# Fitting a nanobody to the helices and acidic loops of a DUF493 protein

How does a binder cover greasy helix side chains when charged groups lie right beside them? This site on a bacterial DUF493 domain-containing protein mixes isoleucine and leucine with glutamate, aspartate and glutamine. Burying the nonpolar groups is favorable, but polar groups that lose their water need new partners.

Target sequence: MEETENKLHLEYPCAWIYKIIGTDEDEMRMAIDEIIQDRNCLVTFSRSSRNNSYRCLNVEVIVESESHRQTLYELLKAHRAIKIIL

Starting nanobody: DVQLVESGGGLVHPGGSLRLSCAASGRTSGIALMGWFRQAPGKDREFVAAILWKSGRPYYADSVQGRFTISRDNDKNSVYLQMNSLKPEDTAVYYCAAFGRRYSGGRYVFIEYWGRGTQVTVSS

Computed backbone of the complex, before any changes:
């Protein structure tokens, strides 16, 4: 069996969507504002859990480079308001 | 038009410490974050730590959380990376980076600047 290693390749700039999950939508939106800092960022509500314990937001942003995309991912991942990033 | 100059790299034994510095000069308006990336031979450049310029809030990669501390000096347009409990896998060239947006011609333009890198070697 032949195994090939493929490297992900994106052409920048491009639209990217981060899917984030947390328990407090206002705090999540504040985190997005602080981290993304882009007026053209689109944030849409995706869904909540059955008892409204969790919120899922889609954060669409134009990422300008691989390092930019990675940095935004790491900052969102590390923020206390964001419990899970997909 | 922005220059980032790293210093503080070197050779250290496992468990040791180093402090990296990065000074930004030139047209520094619009910088929204500064931070550190590293690249080991044969590997992709990876995120290490960043600090948001407005809030001063630091962020860390999982692999360095608890061992590294990023801080800033706004008066000197500088960021620092205190690296403690160093391991051989921390061996890499460490690059300072600055990201942001600058208002120009009626719109915000993305800015991204990199330093030349400083070598950190953790070896017996």

All structures and binding outcomes here are computed predictions, not measurements. Numbering is sequential along each chain, without an antibody scheme. Each trial mutates the nanobody and is compared with the working design, the best so far.

## Trial 1: S55H/Y108D/F110S

In the binding loop CDR2, Ser55 hydrogen-bonds to target Glu34. In CDR3, Tyr108 has no stable contact and Phe110 rests on target Glu64 and His68. What do histidine, aspartate and serine do in their places?

Result: Predicted binding is greatly reduced, and no reliable pose emerges. Losing the ring against target His68 may contribute, but the three effects cannot be separated.

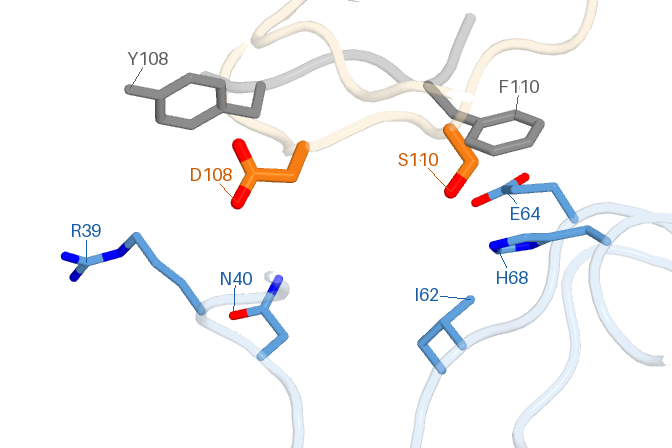
F110S and Y108D near target Arg39, Glu64 and His68, with old side chains gray, new ones orange and target residues blue. In every panel, a dashed line is a polar contact in that particular model; only those that persist from model to model count as bonds in the text.

## Trial 2: Y103I/S104R

Neither Tyr103 nor Ser104 in CDR3 touches the target consistently. Does replacing them matter?

Result: The variant outperforms in silico and becomes the working design. Neither new residue makes steady contact, but Ala32 and Arg101 gain hydrogen bonds to target Gln37, and Tyr108 meets target Asp38. Arg101 loses its salt bridge to target Glu64. The mutations may act indirectly, by reshaping the loop.

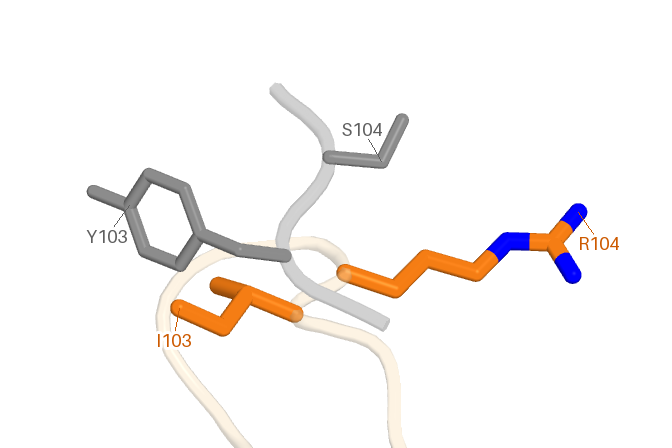
Y103I and S104R in superimposed binders, with no target residue near enough to draw.

## Trial 3: L33F/R57I/Y108L

Leu33 in CDR1 touches target Thr71, Arg57 forms a salt bridge with target Glu34, and Tyr108 lies against target Asp38 and hydrogen-bonds to Arg39. How do three nonpolar replacements fare?

Result: They are far inferior by the score. Phe33 adds contact with target Leu75, but Ile57 only grazes target Glu34 and Leu108 disengages. The extra packing probably cannot repay the lost polar bonds.

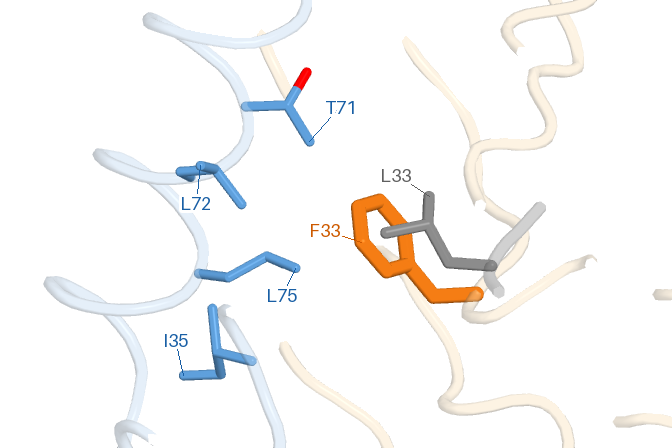
L33F beside target Ile35, Thr71, Leu72 and Leu75.

## Trial 4: Y108F/V109I/F110Y

Tyr108 engages target Asp38 and Arg39, Val109 brushes target Glu64, and Phe110 covers target Gln37 and His68. What if a hydroxyl moves between the rings and the valine grows?

Result: Predicted binding is reduced. Phe108 and Ile109 make no lasting contact, while Tyr110 lies on target Glu64 and His68. Tyr108 may need its hydroxyl, though that mutation is not isolated.

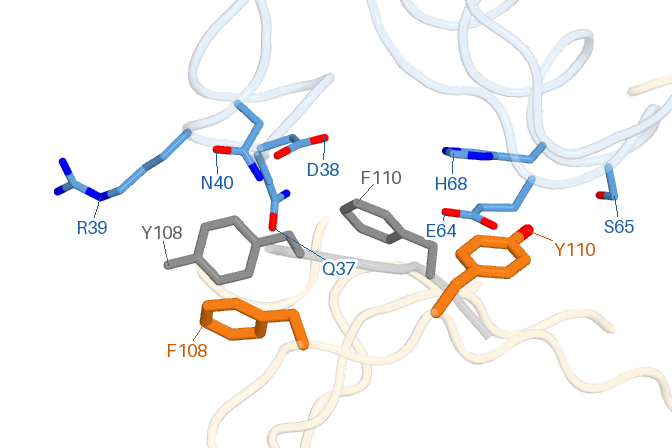
F110Y and Y108F near target Gln37, Asp38, Arg39, Glu64 and His68.

## Trial 5: Y59I/F99T

Tyr59 in CDR2 spans target Ile35, Leu75, Ala78 and His79. Phe99 in CDR3 covers target Ser67, His68 and Thr71. What happens with smaller, branched residues?

Result: The pair underperforms badly in silico, without a dependable pose. Either mutation could be responsible, perhaps by fitting poorly against the helices.

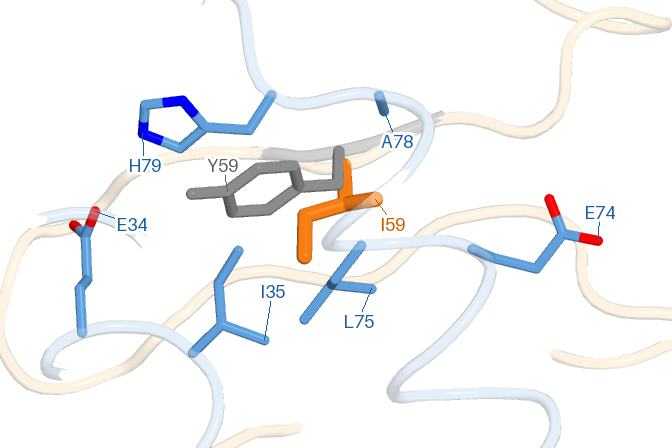
Y59I in superimposed binders, near target Ile35, Leu75, Ala78 and His79.

## Trial 6: E112Y

Glu112 in CDR3 hydrogen-bonds to target Ser65. How does tyrosine compare?

Result: Predicted binding is sharply reduced, and the model cannot place the binder with confidence. A bulky neutral ring seems a poor substitute for a flexible carboxylate accepting a bond from serine.

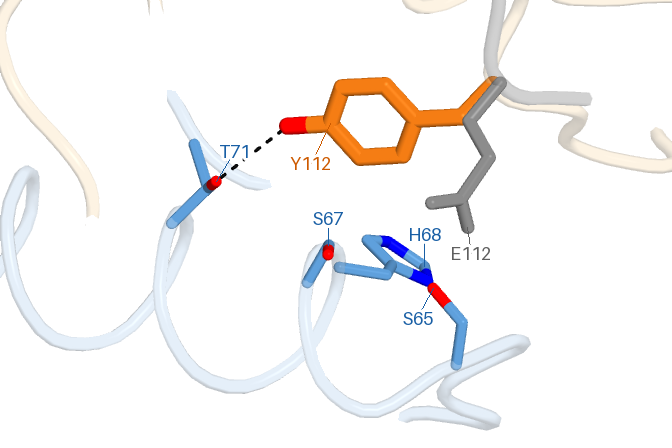
E112Y beside target Ser65, Ser67, His68 and Thr71.

## Trial 7: A32V/R104S/E112D

The backbone of Ala32 in CDR1 bonds to target Gln37, Arg104 has no steady partner, and Glu112 reaches target Ser65. What follows from enlarging the first and shortening the others?

Result: The variant is far inferior by the score, with an uncertain pose. Aspartate keeps the charge but may fall short of target Ser65, although the other mutations could also be at fault.

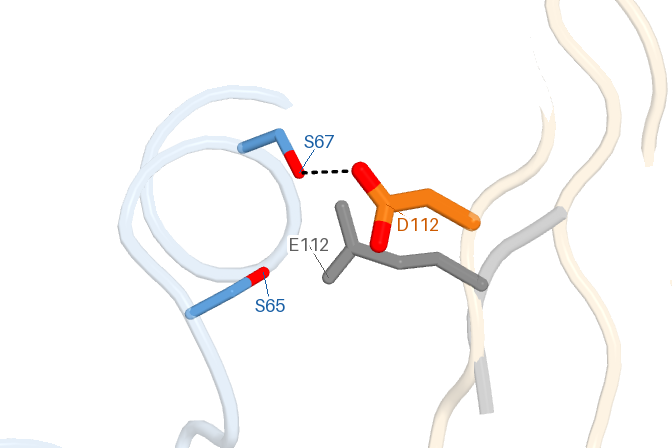
E112D beside target Ser65 and Ser67.

## Trial 8: L33N/F99S/F110T

Leu33, Phe99 and Phe110 together cover target Ser67, His68, Thr71 and Gln37. Do small polar residues suit these polar partners?

Result: Predicted binding is heavily reduced, and no pose is convincing. Even polar residues offer carbon surfaces, which the larger nonpolar side chains probably cover better.

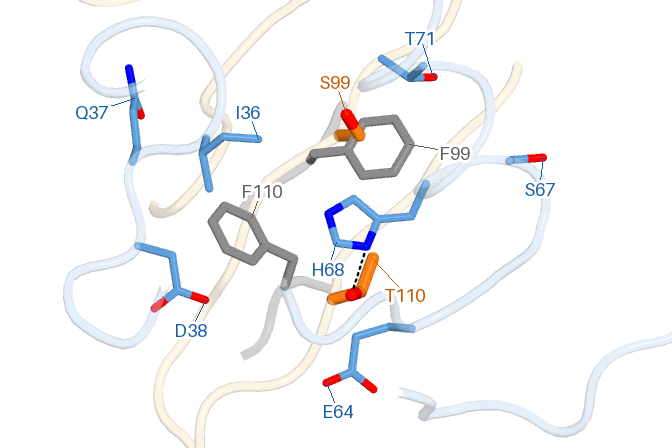
F110T and F99S near target Gln37, Glu64, Ser67, His68 and Thr71.

## Trial 9: L52F

Leu52 in CDR2 sits against target Glu34 and Leu75. What does a ring change?

Result: Predicted binding is essentially unchanged, so the working design stays. Phe52 touches target Ile35, Gln37 and Leu75, but the hydrogen bonds from Ala32 and Ser55 disappear. Gains and losses apparently cancel.

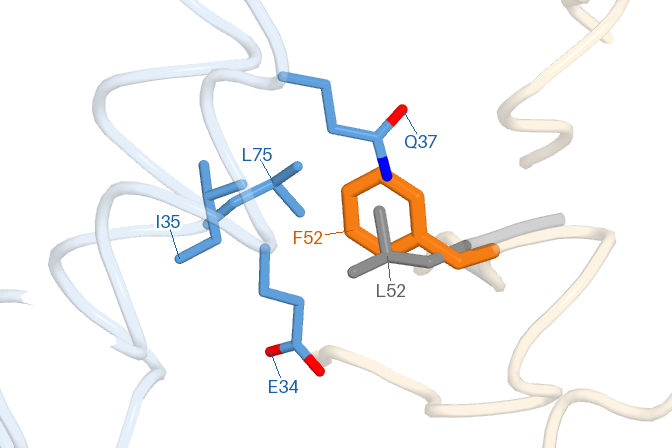
L52F among target Glu34, Ile35, Gln37 and Leu75.

## Trial 10: F110T

Phe110 covers target Gln37 and His68, and its backbone bonds to target Glu64. What does threonine do alone?

Result: It strongly underperforms in silico. Thr110 keeps only target His68, and Ala32 and Tyr108 lose their contacts with target Gln37 and Asp38, respectively. The ring seems to brace its neighbors as well as fill space.

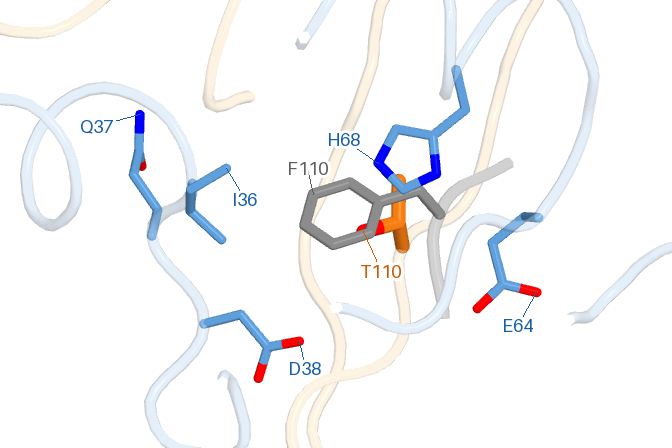
F110T near target Gln37, Asp38, Glu64 and His68.

## Trial 11: Y59G/G100M/F110W

Tyr59 spans target Ile35, Leu75, Ala78 and His79, Gly100 in CDR3 has no regular contact, and Phe110 covers target Gln37 and His68. What comes of shrinking the first and enlarging the others?

Result: Predicted binding is improved, making this the working design. Gly59 only skims the target, Met100 has no steady contact, and Trp110 still covers target Gln37 and His68. Ala50, Leu52 and Arg57 gain contact with target Leu75, Ile35 and His79, respectively. Removing the tyrosine may let CDR2 settle closer, though no mutation is isolated.

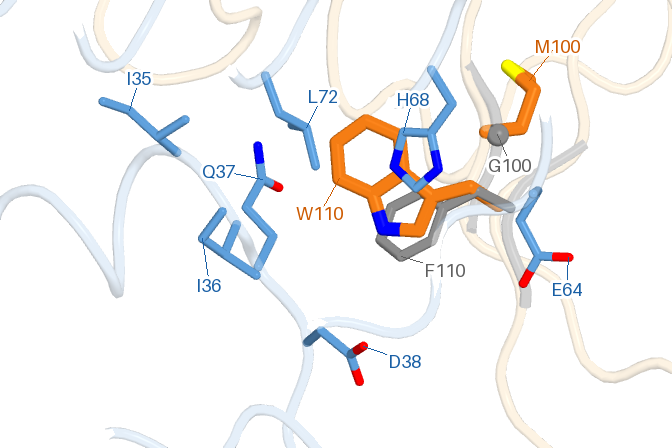
F110W and G100M near target Ile35, Gln37, Glu64, His68 and Leu72.

## Trial 12: W110F

Trp110 lies on target Gln37 and His68. How does phenylalanine compare in this setting?

Result: It is superior by the score and is carried forward. Phe110 adds target Asp38 and Glu64, including the backbone hydrogen bond. Tyr108 bonds to target Arg39, and framework Asp44 pairs with target Lys7. The smaller ring appears to fit better, so the previous gain probably came from Y59G, G100M or both.

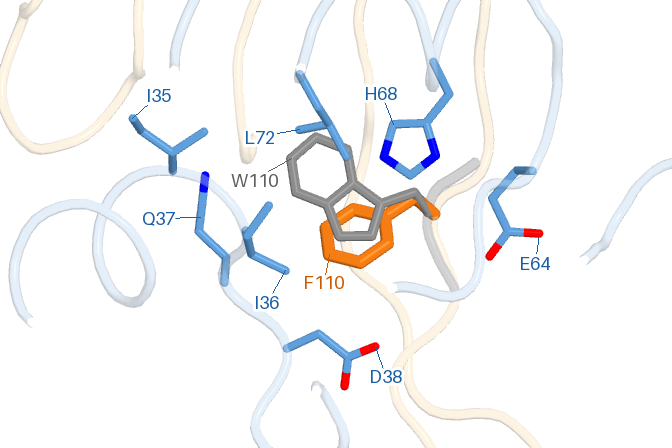
W110F near target Gln37, Asp38, Glu64 and His68.

## Trial 13: A50P/F99L

Ala50 in CDR2 touches target Leu75, and Phe99 rests on target Ser67 and His68. How do proline and leucine perform?

Result: The pair underperforms in silico. Pro50 adds target Thr71, but Leu99 loses target Ser67 and Phe110 releases target Glu64. Either the rigid proline or the missing ring could be disturbing the fit.

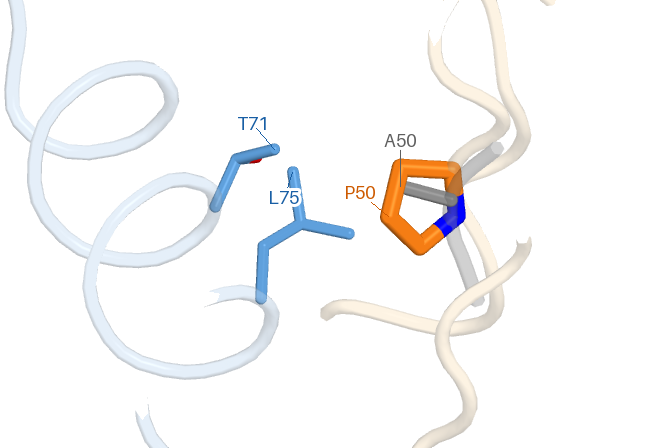
A50P beside target Thr71 and Leu75.

## Trial 14: L33I/L52T/R101Y

Leu33 touches target Thr71, Leu52 meets target Glu34, Ile35 and Leu75, and Arg101 in CDR3 bonds to the backbone of target Gln37. What do isoleucine, threonine and tyrosine bring?

Result: Predicted binding is reduced. Ile33 adds target Leu75, Thr52 loses target Glu34, and Tyr101 leans on target Asp38. Hydrogen bonds from positions 101, 108 and 110 vanish, which plausibly outweighs the new packing.

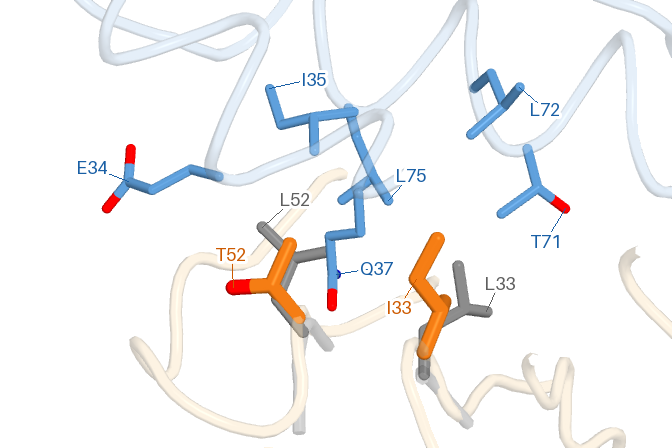
L52T and L33I near target Glu34, Ile35, Thr71 and Leu75.

## Trial 15: S55Y/F99V/F110Y

Ser55 bonds to target Glu34, while Phe99 and Phe110 both touch target His68. What happens with two tyrosines and a valine?

Result: The variant is far inferior by the score and has no trustworthy pose. Disturbing both rings at target His68 may be costly, as may crowding at position 55.

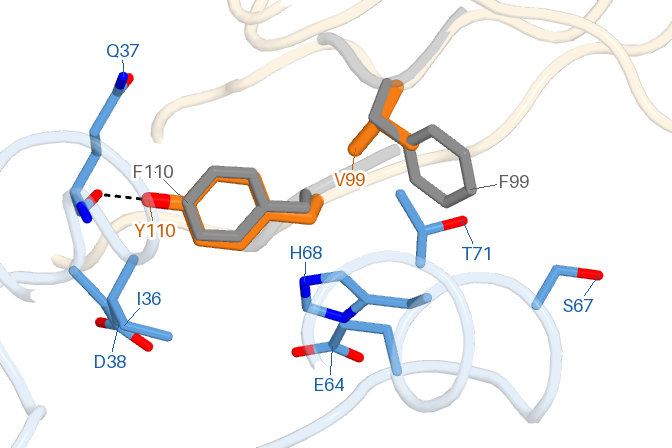
F110Y and F99V near target Gln37, Glu64, Ser67, His68 and Thr71.

## Trial 16: G59Y/F110W

Gly59 skims target Glu74, Leu75 and Ala78, while Phe110 contacts target Gln37, Asp38, Glu64 and His68. What does more bulk at both positions do?

Result: Predicted binding is greatly reduced. Tyr59 regains its earlier contacts and Trp110 reaches target Leu72, but Ala50 and framework Phe37 and Phe47 lose helix contacts. Only Tyr59 distinguishes this variant from that of trial 11, suggesting that the tyrosine props the surfaces apart despite its own contacts.

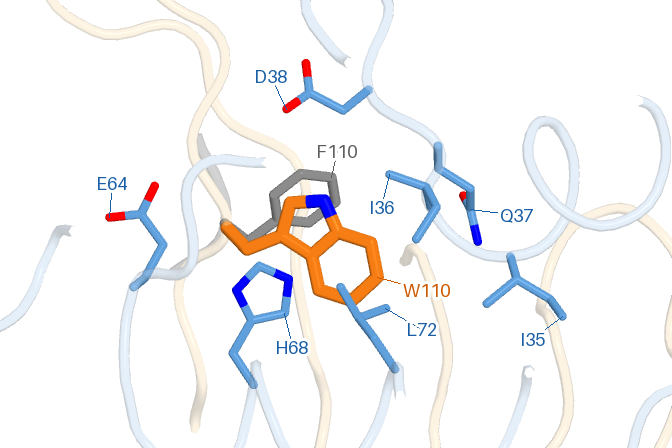
F110W near target Gln37, Glu64, His68 and Leu72.

## Trial 17: L52D

Leu52 lies against target Glu34, Ile35 and Leu75. What does a similarly sized acid do?

Result: It underperforms severely in silico. The binder shifts, leaving Asp52 in faint contact with target Tyr73 and Ile85. A carboxylate is probably unwelcome on nonpolar surface beside a glutamate.

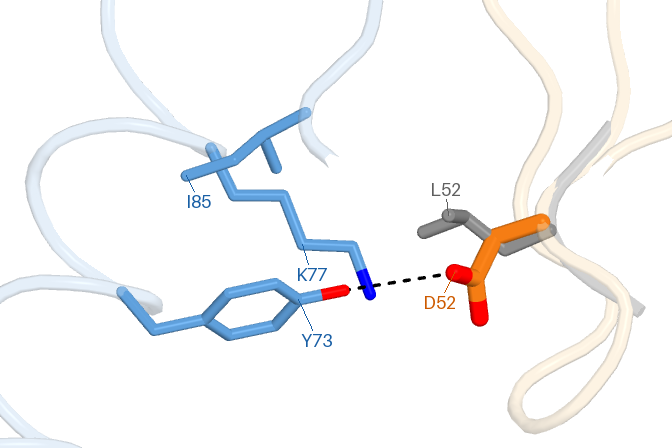
L52D in superimposed binders, with target Tyr73, Lys77 and Ile85.

## What this target asks of a binder

The overall best comes from trial 12 and carries Y59G/G100M/Y103I/S104R. It far outperforms the starting nanobody in silico, with a confidently modelled interface.

Final nanobody: DVQLVESGGGLVHPGGSLRLSCAASGRTSGIALMGWFRQAPGKDREFVAAILWKSGRPGYADSVQGRFTISRDNDKNSVYLQMNSLKPEDTAVYYCAAFMRRIRGGRYVFIEYWGRGTQVTVSS

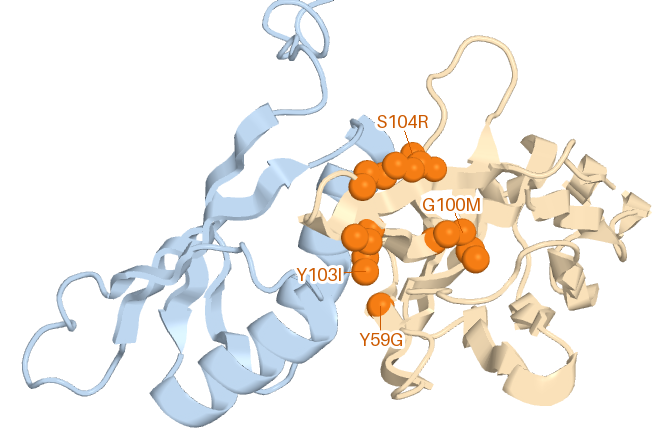
The final complex, with the target pale blue, the binder pale orange and side chains that differ from the start as orange spheres.

The predictions favor nonpolar cover for the target helices. Binder position 110 does best with phenylalanine against target Gln37 and His68, and position 52 accepts leucine or phenylalanine near target Ile35 and Leu75. Leu33 and Phe99 are worth keeping, though neither is tested alone, and framework Phe37, Phe47 and Trp114 extend the cover. Glycine appears preferable to tyrosine at 59.

Around that packing, the favored design pairs Ser55 and Arg57 with target Glu34, Ala32 and Arg101 with target Gln37, Tyr108 with target Arg39, and Glu112 with target Ser65. Asp44 and Asp62 form salt bridges with target Lys7 and Lys77.

The predictions argue against an acid at 52, threonine or tryptophan at 110, and tyrosine at 112. They also reward looking beyond direct contacts, since none of the four retained mutations makes a firm one.